The binder covered a patch of a Bacillales cysteine hydrolase where a short helix displays phenylalanine and tryptophan side chains, bordered by polar loops and lysines. Every gain, loss and neutral result described here is a computational estimate, as is every structure; none was measured.

Target sequence: MRGQNEDVPDSALLILDIQKDFVGNEARMPIAKNQVSPMIDSINSIIKKADMAEIPIIYVGNEFEKKQFFSNWFRNRAALKGSVGAELDERLQIVNKVYFPKKQGDALSNAQLVNYLNNRSIKHLIIAGVFTEGCVTATAKGALRKKFKVTVIRDAVASATDKKREASIKKLSTNGILVLNSSELFQ

Starting sequence of the 86-residue minibinder: SRRKADEFIEFLRRLRRRFADEPRIQEVIDKMIAALEKAGSFDAFFRENGADGYKHFLDLLEGVSAEAIEEFLDLLDAKYDEIMSQ

In silico complex, binder last:
Amino acid sequence: MRGQNEDVPDSALLILDIQKDFVGNEARMPIAKNQVSPMIDSINSIIKKADMAEIPIIYVGNEFEKKQFFSNWFRNRAALKGSVGAELDERLQIVNKVYFPKKQGDALSNAQLVNYLNNRSIKHLIIAGVFTEGCVTATAKGALRKKFKVTVIRDAVASATDKKREASIKKLSTNGILVLNSSELFQ
Amino acid sequence: SRRKADEFIEFLRRLRRRFADEPRIQEVIDKMIAALEKAGSFDAFFRENGADGYKHFLDLLEGVSAEAIEEFLDLLDAKYDEIMSQ
Repeated sequence: MRGQNEDVPDSALLILDIQKDFVGNEARMPIAKNQVSPMIDSINSIIKKADMAEIPIIYVGNEFEKKQFFSNWFRNRAALKGSVGAELDERLQIVNKVYFPKKQGDALSNAQLVNYLNNRSIKHLIIAGVFTEGCVTATAKGALRKKFKVTVIRDAVASATDKKREASIKKLSTNGILVLNSSELFQ
Repeated sequence: SRRKADEFIEFLRRLRRRFADEPRIQEVIDKMIAALEKAGSFDAFFRENGADGYKHFLDLLEGVSAEAIEEFLDLLDAKYDEIMSQ
């Protein structure tokens, strides 16, 4: 008798916002510097695991519009559509061409992404990326509202500070979101 | 123009009531109203509160949820777009 996770071909891996303006050396809105390399290593590790398991891997990036004037002002004009800052960071392993832009925190605000997931009967979202307190949280909550099972990978998320990262992970855990280390994924 | 700034100021006054449970957002709104009244136009406002000015507003929002901040900024963006489309 196999475990429940061993039977779940209905999972997808979402990689949120690993973009030059958040994780790069010249980031306009950086995560904590000490979190960058460890997080990217963990993300690349789970990408390899998911690829070998034939789990859909989906890349998401902010492509903010210039007309989001006040929002852009508050985020130091990070990740504007067409800018170098919106490009995915080159350290991120790219194993397919499945990419969806977003201009809000919740990645599921993109109807094309929701359609992609539904067309493949995905019921479980595994979430990695930045910011833990921002897009990761918003997407996790949006996914729960849409009745997805949600897992966040602890060592594959990052934040503006270590304090914010830990606080946000604790909050996710208390709100019905499964939190795993990358080493535990697909065990 | 002054008319567009005044319209946005009236919107900010209404928006303050929408965020009755968010005192830090209310403080940002109050400071935005004061700065816009002083500047008299959006061009002057952004010139006077440029790249470094947003940092002061961000400091005021420390501890506010990302969701509340996003809702607030989305409402500002939508109203600004409406006014500038006139």

At the outset, binder F8, M32, F46, Y54, F57, L58, L61, L73, L76 and Y80 surrounded target F69, F70, W73 and F74. Binder D77 hydrogen-bonded to the start of that target helix, while binder E67 and E70 reached target K141 and G105, respectively. Each mutant was made from the parent sequence, meaning the best design up to that point.

With A to S at position 66, in helix 4, predicted engagement of the target persisted essentially unchanged. The alanine had only grazed target E133 and G134, whereas serine hydrogen-bonded to the E133 backbone. The new bond may have merely replaced one to water, and the swap was not kept.

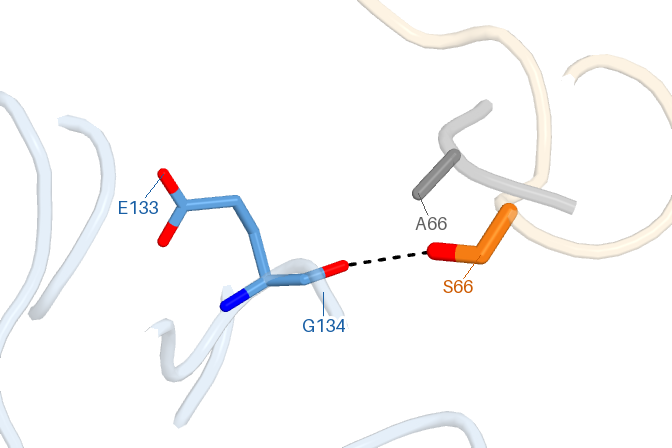
A to S at position 66 near target E133 and G134, with the old side chain gray, the new one orange and target residues blue. The close-ups each come from a single predicted structure, whose polar contacts are dashed; the text follows the consensus of the predictions, so the two can differ.

Calculations indicated that E to D at position 70, in helix 4, disfavored complex formation. Glutamate had hydrogen-bonded to the backbone of target G105, but aspartate, one methylene shorter, found no lasting contact. Since the charge was the same, reach was probably what mattered. The parent sequence retained E70.

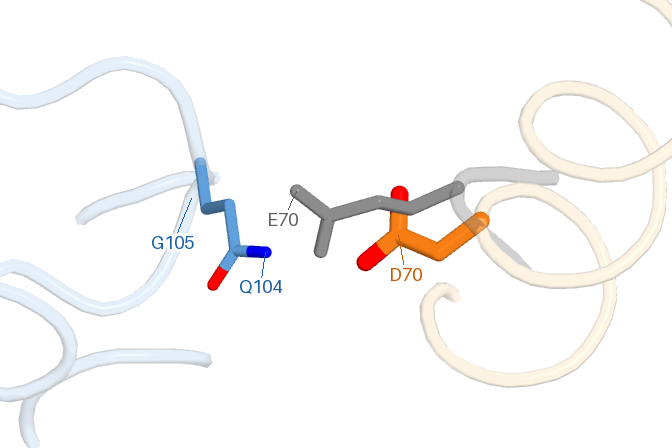
E to D at position 70, with target Q104 and G105.

Engineered together into helix 4, A to N at position 66, E to T at position 70 and Y to E at position 80 greatly loosened predicted binding and were discarded. Asparagine rested against target E133, but threonine lost the bond to target G105. Tyrosine had covered target F69 and F70, whereas glutamate, a charged and presumably poorer partner for those rings, met only F70.

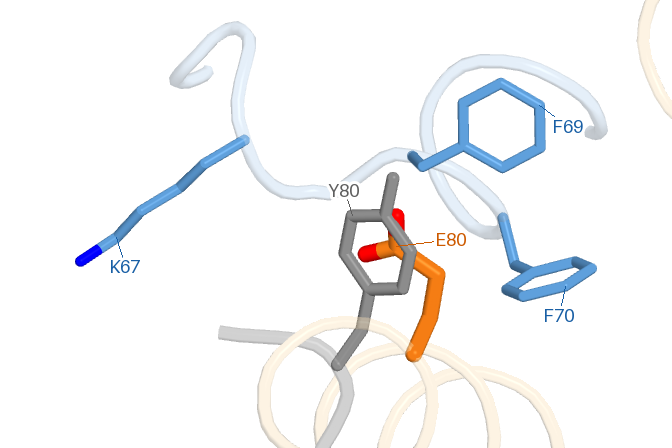
Y to E at position 80, with target K67, F69 and F70.

A mutant was built with L to T at position 58, L to I at position 73 and D to E at position 77. It was predicted to be much the weaker binder and was dropped. Threonine scarcely reached target F74, and isoleucine and glutamate both lost packing against target F70. The hydrogen bonds at position 77 survived, but those from binder G50 and E70 did not, suggesting that the longer acid might have displaced the binder.

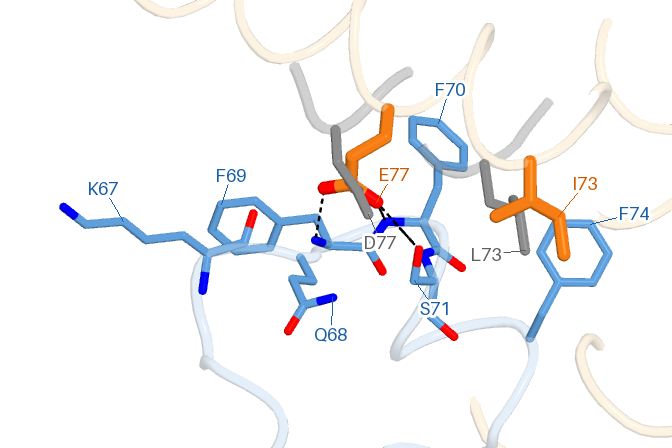
D to E at position 77 and L to I at position 73, with target K67 through S71 and F74.

With Y to S at position 54, E to D at position 67 and D to E at position 81, modelled engagement stayed about level, so the parent sequence stood. Serine gave up target N76 but still touched W73 and F74 and bonded to the W73 backbone. The shortened acid at 67 lost its salt bridge to target K141, and position 81 remained peripheral. New packing, including binder F42 against target F70, may have offset the losses.

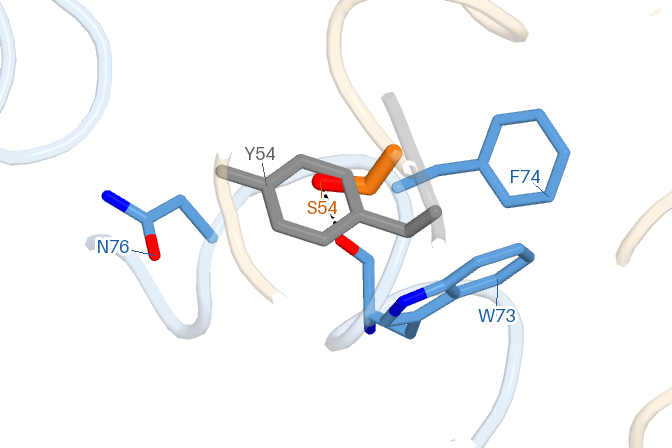
Y to S at position 54, with target W73, F74 and N76.

By calculation, F to T at position 45, in helix 3, was neutral toward complex formation, and it was not adopted. Neither side chain held a persistent contact with the target. Binder Y54 lost its hydrogen bond to target N76, which suggested that this bond contributed little.

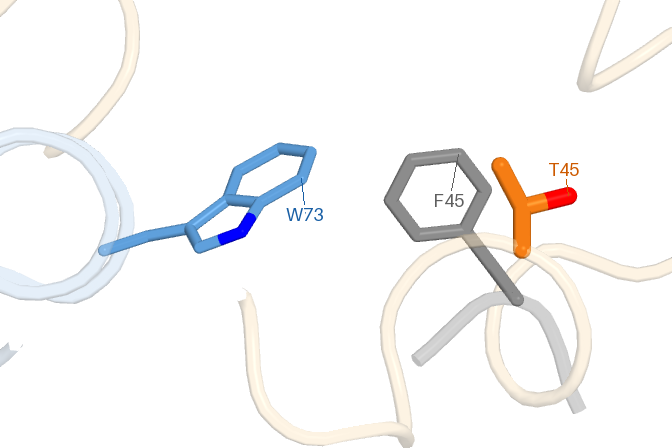
F to T at position 45, with target W73.

Introduced together, F to Y at position 42, Y to L at position 54 and L to V at position 76 loosened predicted binding and were set aside. Position 42 lost its faint touch on target F70, although the valine still met that ring. Leucine kept target W73 and F74 but not N76, and binder G50 lost its backbone bond to target W73. No single swap could be blamed.

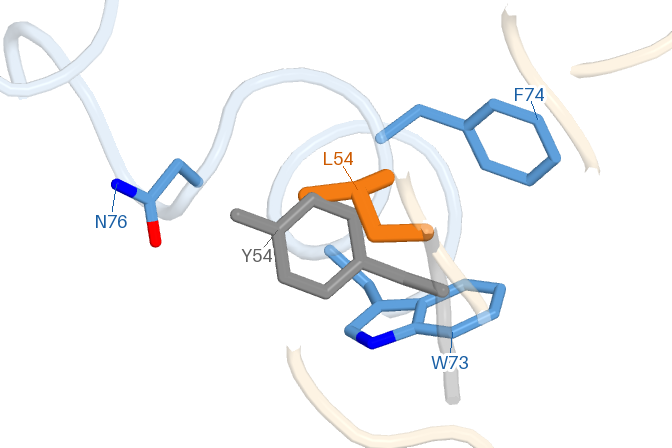
Y to L at position 54, with target W73, F74 and N76.

Another mutant combined F to M at position 57, E to L at position 67 and D to F at position 77. It was computed to be a far weaker binder and was rejected. It could not be placed reliably on the target, so its contacts were unknown. Chemically, leucine could not preserve the salt bridge to target K141, nor could a phenyl ring replace aspartate's hydrogen bonds to the target backbone.

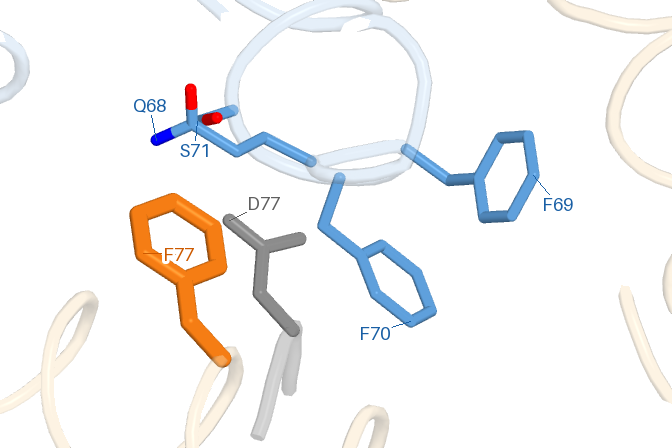
D to F at position 77, with target Q68, F69, F70 and S71.

With D to S at position 74, in helix 4, predicted engagement intensified, and this mutant became the parent sequence. Both residues only brushed target S71, so their own contacts did not explain the gain. Binder E70 did newly settle against target Q104. Removing a negative charge between binder E70 and D77 may have helped those acids take up their positions.

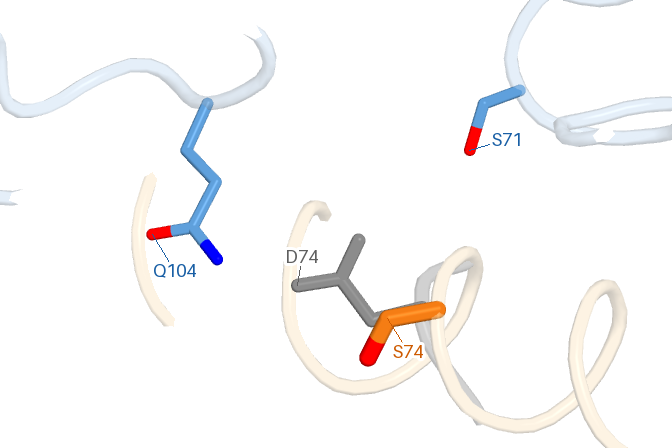
D to S at position 74, with target S71 and Q104.

Calculations indicated that F to E at position 8, F to Y at position 46 and L to F at position 76 strongly disfavored the complex, and none was kept. Position 8, in helix 1, lost target F70. Tyrosine retained target W73 and hydrogen-bonded to target R77, but left F69 and F70. Although position 76 still touched target F70, thinner hydrophobic cover over that ring was a plausible cause.

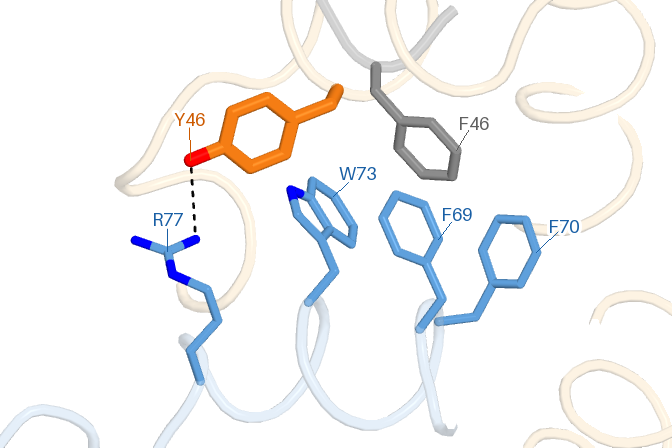
F to Y at position 46, with target F69, F70, W73 and R77.

Placed in the parent sequence, F to M at position 46, F to L at position 57 and A to G at position 66 weakened modelled binding and went no further. Methionine preserved contact with target F69, F70 and W73, and glycine remained marginal beside target E133. Leucine, however, no longer reached target F74, nor did binder Y54, so poorer burial of that ring may have contributed.

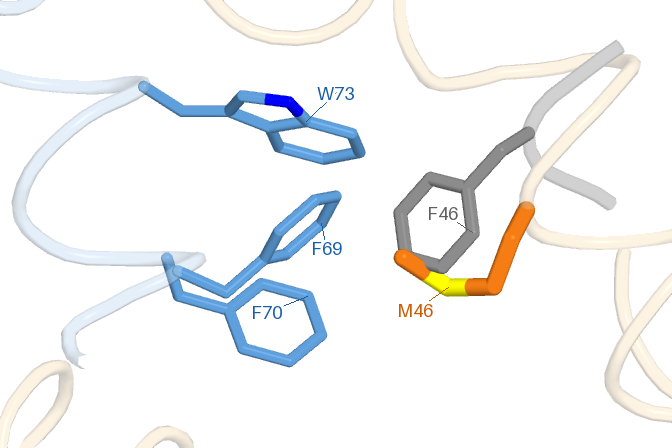
F to M at position 46, with the old binder laid onto the new pose beside target F69, F70 and W73.

A mutant was made with I to V at position 29, F to Y at position 57 and S to N at position 74. It was predicted to be the stronger binder and became the parent sequence. Valine, in helix 2, stayed off the interface, and tyrosine kept an aromatic ring against target W73 and F74. Asparagine added a hydrogen bond to target Q104, perhaps outweighing those lost from binder G50 and Y54, though no swap was tested alone.

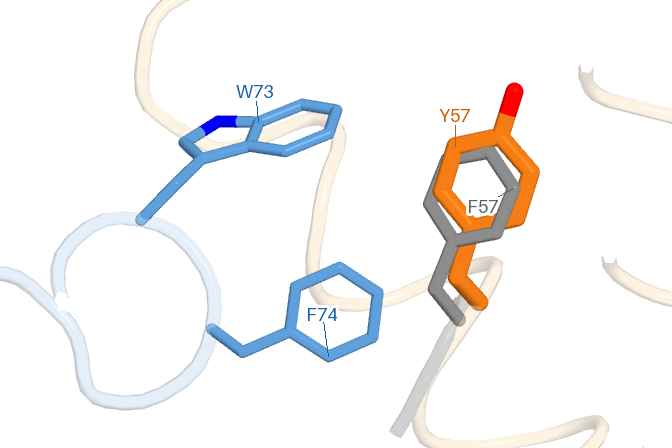
F to Y at position 57, with target W73 and F74.

With L to Y at position 58, E to G at position 62 and D to Q at position 77, computed engagement waned sharply, and the mutant was discarded. Tyrosine added contact with target M29, but glycine removed a salt bridge that binder E62 by then made with target K164. Glutamine kept bonds to the backbone of target F69 and F70 while losing those to S71, and binder N74 let go of target Q104. The added packing apparently could not repay these polar losses.

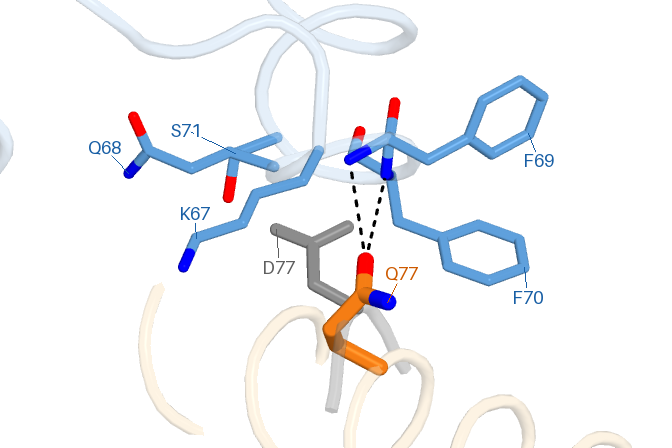
D to Q at position 77, with target K67 through S71.

In the calculations, Y to E at position 57, A to G at position 66 and L to F at position 73 heavily disfavored complex formation and were not retained. Phenylalanine kept leucine's partners, target F70, S71 and F74, and glycine only skimmed target E133. Glutamate abandoned target W73 and F74, probably because a carboxylate is costly to bury against aromatic rings.

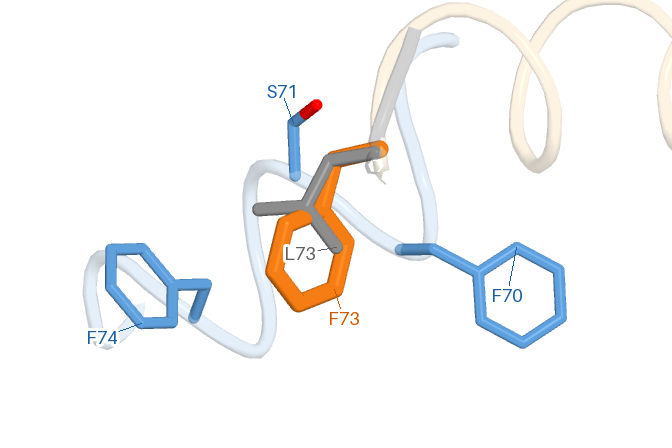
L to F at position 73, with target F70, S71 and F74.

Engineered into the parent sequence, F to L at position 46, E to D at position 70 and N to S at position 74 greatly loosened predicted binding and were dropped. The smaller leucine held target F69 but lost F70 and W73. Aspartate again failed to bond to target G105, and serine gave up target Q104. Each replacement seemed too short for its former role.

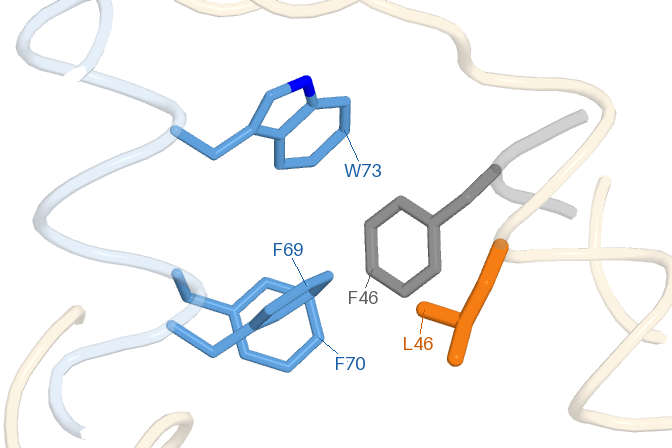
F to L at position 46, with target F69, F70 and W73.

The next mutant carried F to Q at position 46, E to D at position 62 and N to M at position 74. It was modelled as the weaker binder and was not kept. Polar glutamine hardly met target F69 and left the other rings, while aspartate lost the salt bridge to target K164. Methionine lay against target Q104 without replacing asparagine's hydrogen bond.

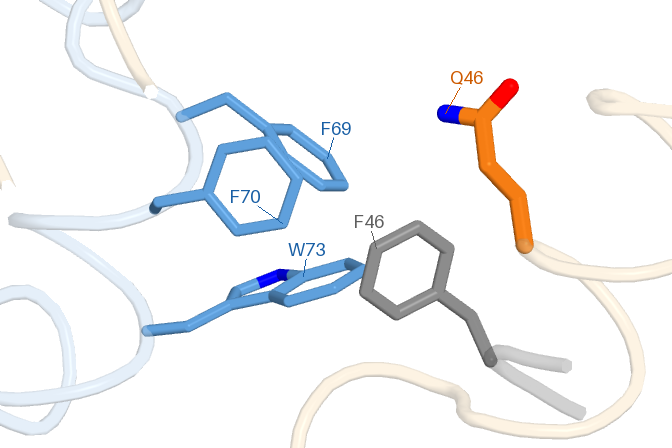
F to Q at position 46, with target F69, F70 and W73.

With E to G at position 70, N to R at position 74 and L to I at position 76, predicted engagement fell steeply, leaving the parent sequence in place. Isoleucine still touched target F70, but the hydrogen bonds to target G105 and Q104 disappeared. This probably freed helix 4 from that target loop, and glycine may also have destabilized the helix.

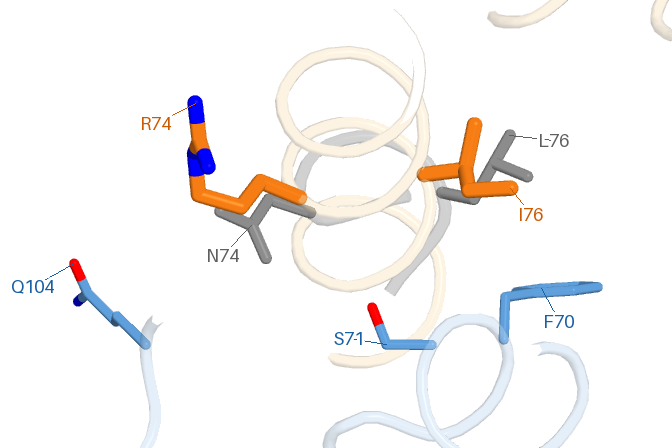
L to I at position 76 and N to R at position 74, with target F70, S71 and Q104.

Calculations indicated that L to S at position 61, L to M at position 73 and Y to H at position 80 favored complex formation, and all were kept. Serine traded packing on target F74 for hydrogen bonds to target K164. Methionine held target S71 and F74 but released F70, while histidine kept a ring against target F69 and F70. Binder V28, M32 and F42 gained contact with target F74, W73 and F70, respectively, as binder Y54 left target W73 and F74. The benefit may have come from this broad repacking and could not be assigned to one swap.

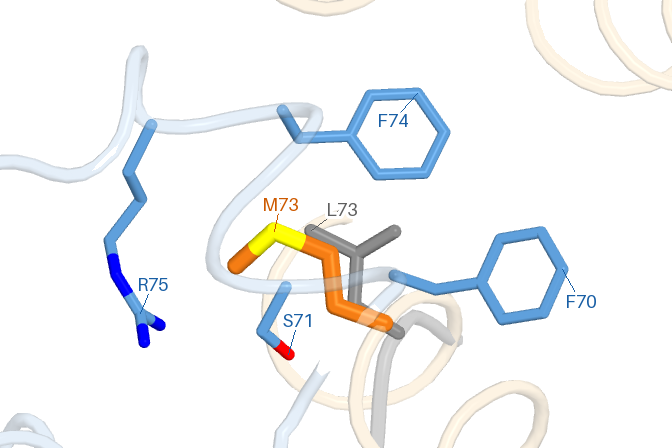
L to M at position 73, with target F70, S71, F74 and R75.

That mutant was the best design overall and was predicted to bind far better than the start. It carried V29, Y57, S61, M73, N74 and H80.

Final sequence: SRRKADEFIEFLRRLRRRFADEPRIQEVVDKMIAALEKAGSFDAFFRENGADGYKHYLDLSEGVSAEAIEEFMNLLDAKHDEIMSQ

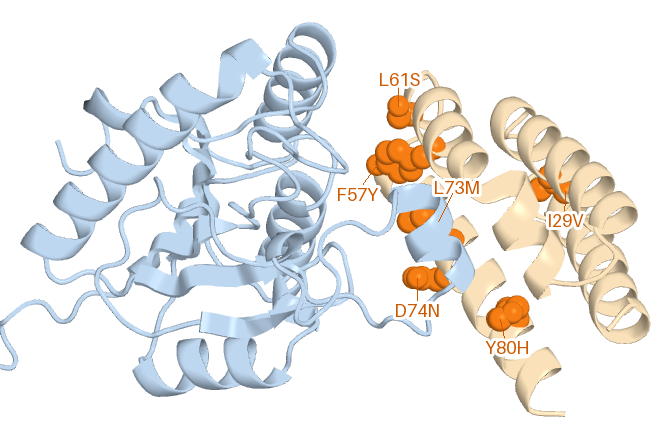
The final complex, with the target pale blue, the binder pale orange and side chains that differ from the start as orange spheres.

The predictions favored a hydrophobic cradle around target F69, F70, W73 and F74. On the binder, that meant phenylalanine at 46, aromatic rings at 57 and 80, and nonpolar side chains at 8, 32, 73 and 76. Around the cradle they favored polar groups of suitable length: aspartate at 77 to cap the target helix, glutamate at 70 to reach target G105, and a neutral asparagine at 74 for target Q104. Binder S61 and E62 paired with target K164, whereas the salt bridge to target K141 appeared more dispensable.

Disfavored mutants put acids against the target's rings at binder positions 8, 57 or 80, shortened binder E70, or replaced binder F46 or D77. Of these warnings, only the one at position 70 rested on an isolated swap; the others were inferred from combinations.